# Side chains at a minibinder interface

The target was a putative bacterial 1-deoxy-D-xylulose-5-phosphate synthase.

Target sequence: MVLTKIQKRLRRMIIENSFRSNACHIGSALSAIEIIVEIFSKMGKNDLFVFSKASGVAALYVILAEKGYFPKDKVAYYLKKYPLASKEVPGVLHSVGSLGHGLPVATGLALADRKRDIYVLMSDGELQCGTTWECLLFIKQHKIKNLKIYCDWNRLQACGKIKDILDLPYDFLRKRGIKMIKTIKGKGVNFMENRYEWHYWNLSEFQFKQAMKELD

Starting binder sequence: MSEAIRRAIARVAAKVDETGNLQSSEVQEAYEEAFAVIVASPSKADRKQGMDQASAVVQEGFLRQ

This is the structural model for those sequences.
């Protein structure tokens, strides 16, 4: 599939800032970027976005800079200082800690003010957290309808494919309001697509130049 | 796949076995050397096959840890 000019530009920003900050989790950022763009395109002025993923924050910071929350030349600075989403970064609502905590926070925000929409982007690894399933029960019990749950579903975790650990009840998840977005970890850079090393490793200068060449 | 690419990938595998640590500089340096040999190949098929195999060696090492 051919990337659009905008998709390439955003990926160049992710790659450049990840190289400059010596950041890891580049593959996760590349899988998530279009989901974050979609969420911001749907958000109203009073809506809130919780980034729950423990990886791939470069995509969030790039989009926040694009939207004017801070200057674009600060992306590498924030990425180096805050490699997990942090409220210290302008535009970030929730500081990421352990897996599974963002959805409960988003659920509480949705309950507290039913007149605004709360968006949350979670990783497919968070489907292994008991708190995720407890939230789904709570959401149904309290008829919470203003929570928009997106799950980055790339089927590739740090330890292996999610299917080797948990058989996903896809129809159940969709009926409970989770948007399961199928993605490719590392999408858009051929040597990174579906490859475990790009979850962990940072870019060398040579690899950076090759990635930028592919995205030109 | 060319012999140069096969030897470079074999060196990655050797470093994975020797160190048992995929975060070590030795593994990452060997991978960078293999990466450079692979991307320099004039054969599109060799570049794809080489990247797939270099990644598979590293992936196998991750799964053992």
């Amino acid at each position: 599939m051919v990337l659009t000019k905008i998709q390439k530009r955003l990926r160049r920003m992710i790659i450049e800032n990840s190289f400059r900050s010596n950041a890891c989790h580049i593959g996760s950022a590349l899988s998530a970027i279009e989901i974050i763009v979609e969420i911001f395109s749907k958000m109203g002025k009073n809506d809130l976005f919780v980034f729950s993923k423990a990886s791939g924050v470069a995509a969030l910071y790039v989009i926040l800079a694009e939207k004017g929350y801070f200057p674009k030349d600060k992306v590498a600075y924030y990425l180096k200082k805050y490699p997990l989403a942090s409220k210290e970064v302008p535009g970030v609502l929730h500081s990421v800690g352990s897996l599974g905590h963002g959805l409960p926070v988003a659920t509480g925000l949705a309950l507290a003010d039913r007149k605004r929409d709360i968006y949350v982007l979670m990783s497919d690894g968070e489907l292994q957290c008991g708190t995720t399933w407890e939230c789904l029960l709570f959401i149904k019990q309290h008829k919470i309808k203003n929570l928009k749950i997106y799950c980055d579903w790339n089927r590739l975790q740090a330890c292996g494919k999610i299917k080797d650990i948990l058989d996903l009840p896809y129809d159940f998840l969709r009926k409970r309001g989770i948007k399961m977005i199928k993605t490719i970890k590392g999408k858009g850079v051929n040597f990174m697509e579906n490859r475990y090393e790009w979850h962990y490793w940072n870019l060398s200068e040579f690899q950076f130049k090759q990635a930028m060449k592919e995205l030109d | 796949m060319s012999e140069a690419i096969r030897r470079a990938i074999a060196r990655v595998a050797a470093k994975v076995d020797e160190t048992g640590n995929l975060q070590s500089s030795e593994v990452q340096e060997a991978y960078e050397e293999a990466f450079a040999v692979i991307v320099a190949s004039p054969s599109k098929a060799d570049r794809k096959q080489g990247m797939d195999q270099a990644s598979a060696v590293v992936q196998e090492g991750f799964l053992r840890q």

All structures and binding effects described here were predicted by computation, and none was measured.

## Polar and aromatic contacts of helices 2 and 3

The first mutant combined two binder replacements, Y to Q at position 31 and D to M at position 52, and ranked far lower than the starting design, which remained the parent (the best design so far). In the parent, Y31 on helix 2 hydrogen-bonded to target E197 and lay against target E197 and W201, while D52 on helix 3 formed a salt bridge with target R195. The mutant could not be placed reliably on the target. Losing the ring, the charge or both may have been responsible.

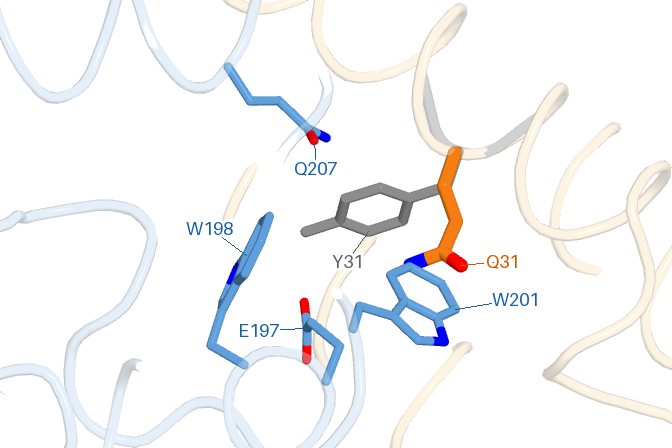
Y to Q at position 31, overlaid on the parent's pose, with the old side chain gray, the new one orange and target E197, W198, W201 and Q207 blue. Here and below, any dashes link polar atoms that lie close in one sampled model; the text follows the consensus of the predictions, so the two can differ.

F to Y at position 35 was predicted to be severely damaging. On helix 2, F35 nestled among target F191, F206, Q207 and Q210, whereas the tyrosine mutant had no dependable bound model. Tyrosine adds only a hydroxyl, so this site probably lacked the room or the hydrogen-bonding partner for it.

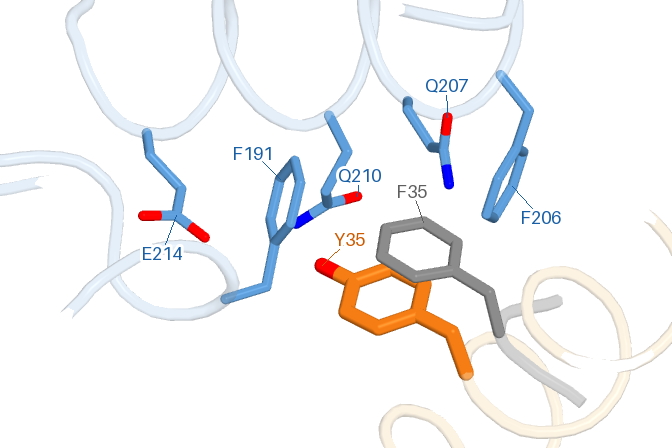
F to Y at position 35, with target F191, F206, Q207 and Q210.

With A to K at position 36, predicted affinity was higher, and this mutant became the parent. Both side chains reached from helix 2 to target F206, so the contacts offered no clear explanation. Lysine's long hydrocarbon stem may have covered the ring better than alanine's methyl group.

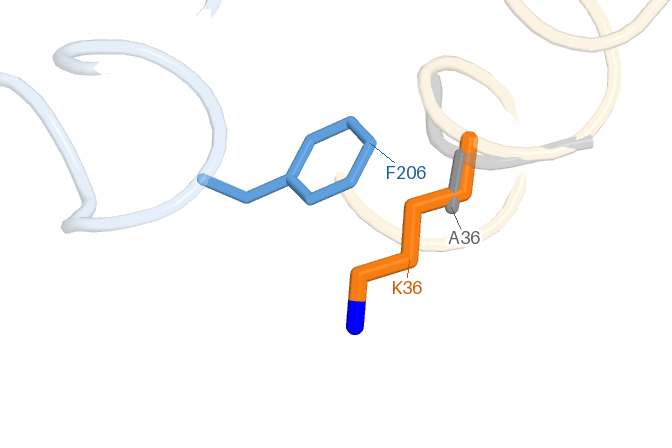
A to K at position 36, beside target F206.

Q to H at position 59 left the ranking about the same and was not kept. This helix 3 position rested against target Y196 with either residue, suggesting that an imidazole ring could stand in for the amide.

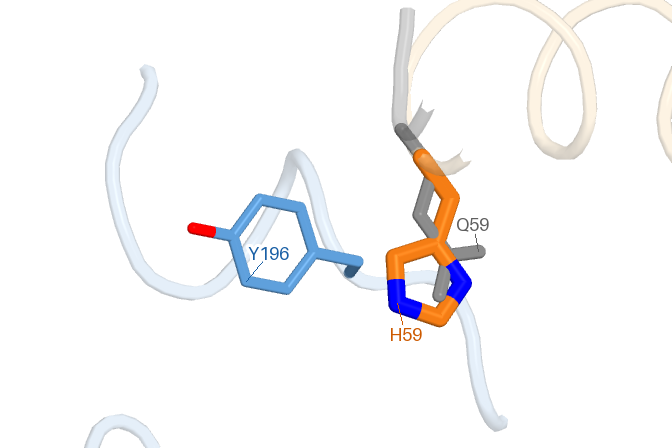
Q to H at position 59, beside target Y196.

## The surface around target F191

A mutant with F to N at position 35 and V to I at position 58 was far inferior by the score. N35 only grazed target F206 and Q207, and no longer reached target F191 or Q210, although binder E32 gained contact with F206. On helix 3, I58 met target W201 as valine had. Exchanging a broad nonpolar ring for a small amide seemed the likelier cause, but neither replacement was tested alone.

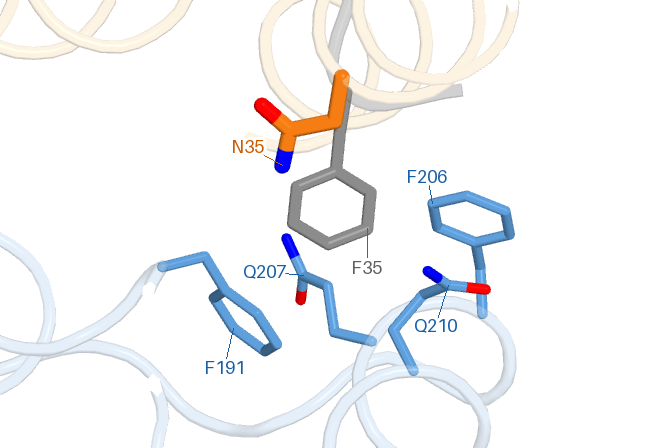
F to N at position 35, with target F191, F206, Q207 and Q210.

Three replacements came together: L to V at position 22, Q to K at position 28 and M to L at position 51. The mutant was predicted to bind better and became the parent. Loop residue 22 kept its hydrogen bond to target W201, made through the backbone, and K28 on helix 2 leaned on that tryptophan as glutamine had. On helix 3, L51 retained methionine's contact with target F191 and also reached target R195, while binder Q23 gained a hydrogen bond to W201. Branched leucine may have fitted more snugly, but the gain could be credited only to the set.

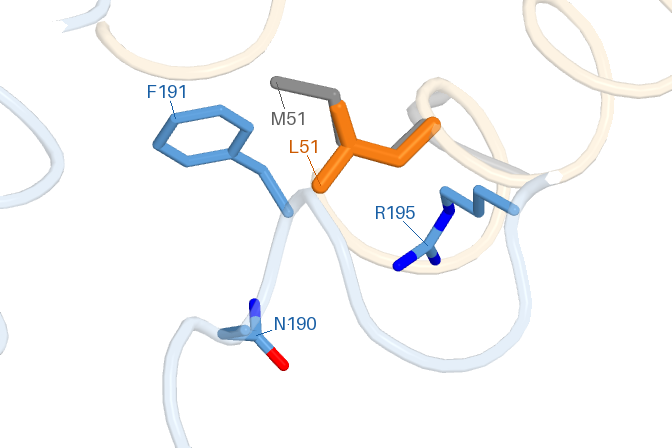
M to L at position 51, with target N190, F191 and R195.

F to L at position 35 ranked lower than this parent. Leucine still touched target F191 and F206 but fell short of target Q207 and Q210. Other binder residues shifted too: E32 met target F206, V39 moved from F206 to Q210, Y31 stopped packing against target E197, and L51 lost target R195. The penalty was milder than with tyrosine, suggesting that a nonpolar side chain met part of the need, while phenylalanine's size and flat shape completed the fit.

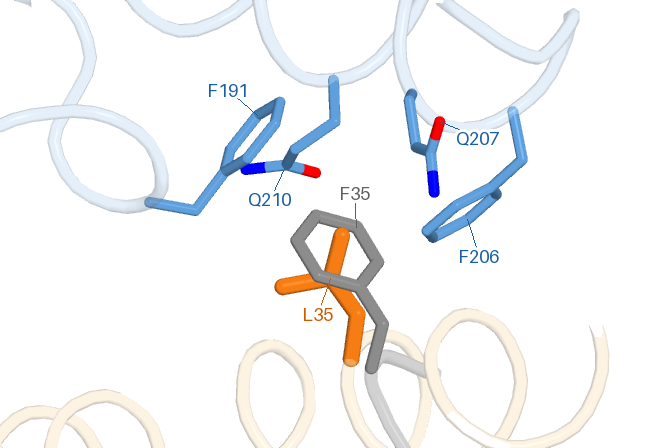
F to L at position 35, among target F191, F206, Q207 and Q210.

## Helix 3 opposite target R195 and Y196

Predicted affinity was far lower after D to K at position 52. Aspartate had formed a salt bridge with target R195; lysine scarcely reached that arginine, and binder L51 lost contact with it as well. The charge reversal probably turned an attraction into a repulsion.

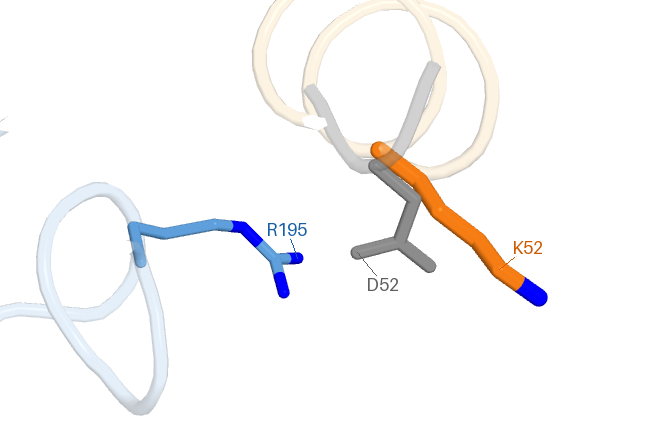
D to K at position 52, opposite target R195.

Q to W at position 59 was predicted to be damaging. Tryptophan lay against target Y196 as glutamine had, while binder Q23 lost its hydrogen bond to target W201. The bulky indole may have disturbed how the binder sat, though the local contacts did not show why.

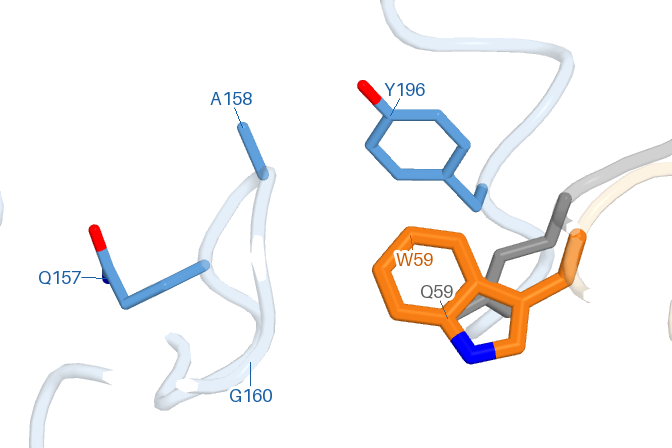
Q to W at position 59, with target Q157, A158, G160 and Y196.

Pairing V to M at position 22 with Q to H at position 59 gave a mutant that was superior by the score, and both replacements were carried forward. M22 preserved the backbone hydrogen bond to target W201. H59 kept glutamine's packing against target Y196 and added a hydrogen bond to it. Meanwhile binder F62 gained contact with W201, and binder Q23 gave up its bond there. Because histidine alone had made little difference in an earlier parent, the benefit could have come from methionine, from histidine in its new surroundings, or from both.

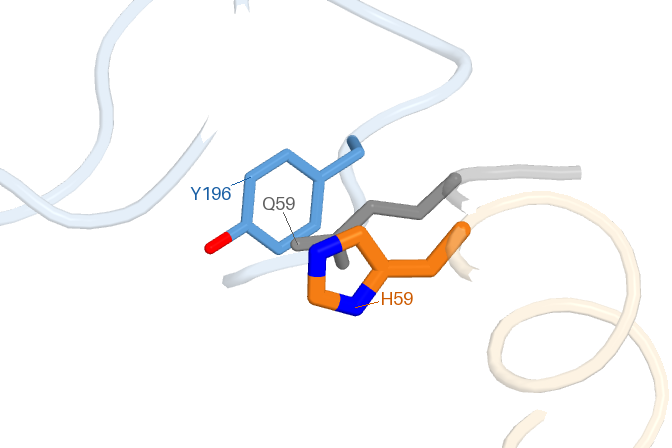
Q to H at position 59, next to target Y196.

## The flanks at target Q210 and Y200

V to L at position 39 was predicted to be tolerated, ranking about level with the parent, which was retained. In that parent, V39 on helix 2 touched target F206 and Q210; leucine kept only Q210. Binder K28 gained a hydrogen bond to target N202 while binder E32 lost one to target Q207, so gains and losses may have cancelled.

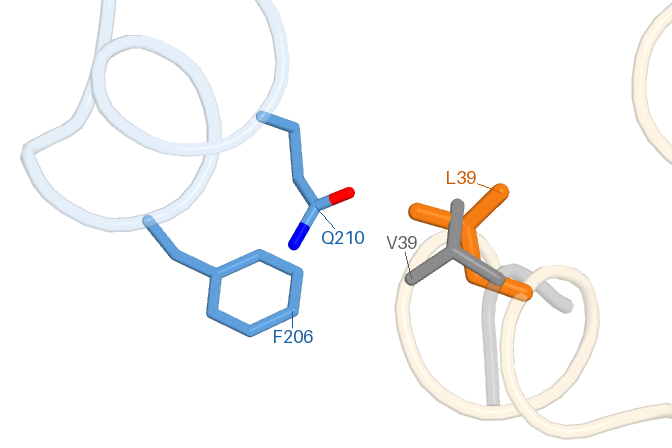
V to L at position 39, with target F206 and Q210.

The mutant carrying D to Q at position 52, H to W at position 59 and L to D at position 63 was predicted to bind far worse. Neutral Q52 could not maintain the salt bridge and hardly met target R195. W59 spread across target Y196, E197 and Y200, hydrogen-bonding to E197 instead of Y196. Position 63 had no lasting target contact with either residue. Elsewhere in the binder, M22 gained contact with target Y200, S55 lost target R195, and F62 lost target Y200 and W201.

The outcome agreed with the earlier penalties for lysine at 52 and tryptophan at 59, although it could not be divided among the replacements. A wider footprint for one side chain did not guarantee a better interface.

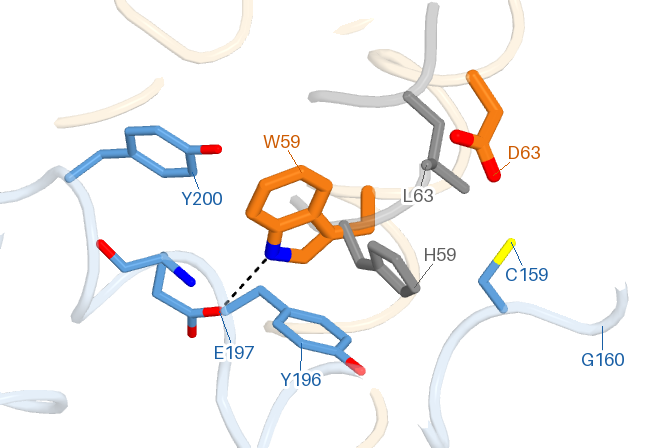
H to W at position 59 and L to D at position 63, with target Y196, E197 and Y200.

## Helix 2 from target E197 to Q210

Y to F at position 31, together with K to G at position 48, ranked lower. F31 sat against target E197 and W201 and also reached target W198, but without a hydroxyl it lost the hydrogen bond to E197. Position 48 only brushed target R195 before and after. The missing bond was one plausible cause; another was glycine's flexibility, which could have loosened helix 3.

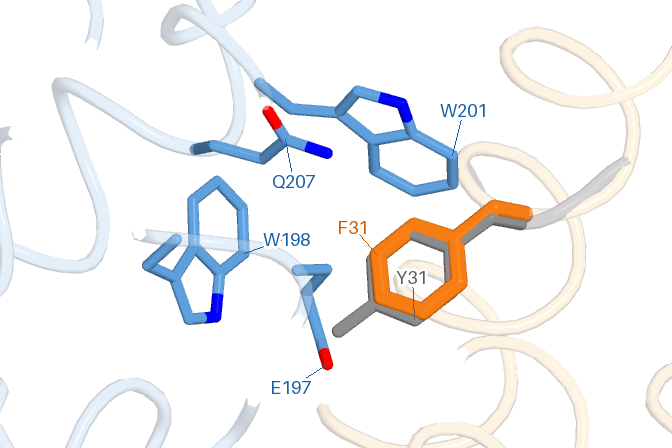
Y to F at position 31, with target E197, W198, W201 and Q207.

Combining K to F at position 28 with E to F at position 32 lowered predicted affinity sharply. In the parent, K28 lay along target W201, and E32 hydrogen-bonded to target S204 and Q207. No trustworthy bound arrangement emerged for the mutant. Phenylalanine could not supply glutamate's hydrogen bonds, and rigid rings on neighboring helical turns may also have crowded the interface.

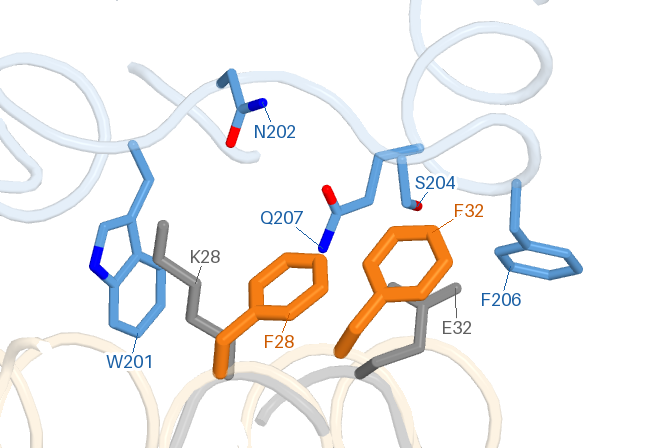
K to F at position 28 and E to F at position 32, overlaid on the parent's pose near target W201, S204 and Q207.

Another mutant joined Q to Y at position 23, V to S at position 27 and F to V at position 35, and was far inferior by the score. In the parent, loop residue Q23 skimmed target Y200 and W201, V27 on helix 2 pressed against W201, and F35 filled the site between target F191, F206, Q207 and Q210. The mutant's placement was too uncertain to assign contacts. Shrinking residue 35 was a reasonable suspect, given the leucine result, but a polar serine beside W201 or a bulkier loop could also have contributed.

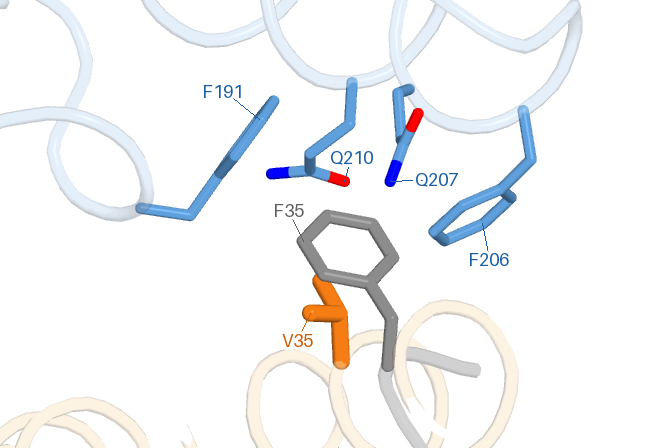
F to V at position 35, with target F191, F206, Q207 and Q210.

With V to N at position 39, the binder was predicted to bind worse. Valine's packing against target F206 and Q210 dwindled to marginal contact, and binder E32 lost its hydrogen bond to target Q207. The tolerated leucine mutant had lost that same bond, so reduced nonpolar packing seemed the better explanation.

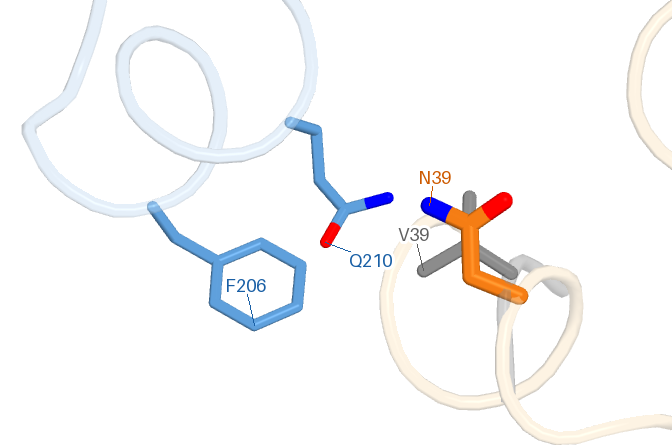
V to N at position 39, beside target F206 and Q210.

Together, Y to N at position 31, E to G at position 32 and D to P at position 52 were predicted to be highly damaging. They removed the side chains that had packed against target W201, hydrogen-bonded to target E197, S204 and Q207, and paired with target R195. The mutant yielded no reliable complex. Glycine and proline also tend to destabilize helices, so the binder's fold may have suffered along with its contacts.

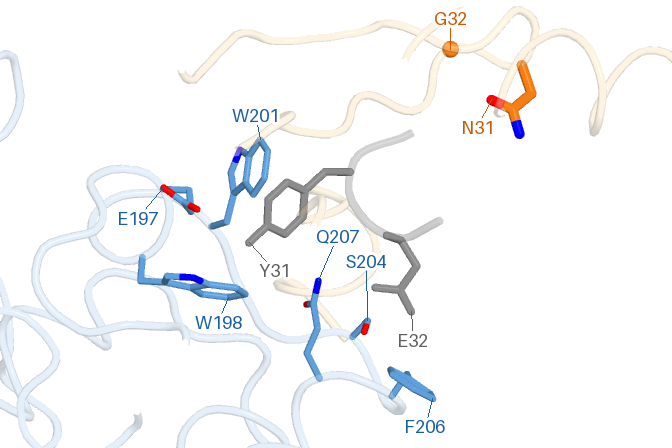
Y to N at position 31 and E to G at position 32, overlaid on the parent's pose near target E197, W201, S204 and Q207.

## The interface as a whole

The best design overall ranked far higher than the start. It carried L to M at position 22 (by way of valine), Q to K at position 28, A to K at position 36, M to L at position 51 and Q to H at position 59.

Its sequence: MSEAIRRAIARVAAKVDETGNMQSSEVKEAYEEAFKVIVASPSKADRKQGLDQASAVVHEGFLRQ

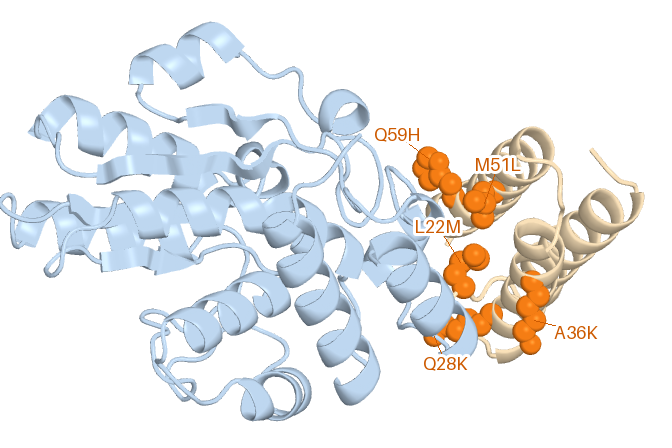
The whole final complex, with the target pale blue, the binder pale orange and side chains that differ from the start as orange spheres.

The predictions favored a binder that covered the target's aromatic residues and supplied partners for the polar groups between them. The clearest preferences were phenylalanine at binder position 35, against target F191 and F206, and a negatively charged aspartate at 52, opposite target R195. Tyrosine at 31, spanning target E197 and W201, and glutamate at 32, bonded to target S204 and Q207, also appeared valuable, though that evidence came only from combined replacements.

Around this core, the predictions favored lysine at binder position 36 and a nonpolar valine or leucine at 39. Binder M22, K28, L51 and H59 were advantageous as members of combinations. The backbone of binder residue 22 and the side chains of V27, K28, V58 and F62 gathered around target W201, while binder S55 linked target R195 and E197.

The changes to avoid were a smaller or hydroxyl-bearing side chain at 35, a positive charge at 52, a small polar residue at 39 and tryptophan at 59. With less certainty about the individual causes, the predictions also disfavored paired phenylalanines at 28 and 32, and glycine or proline within the binding helices.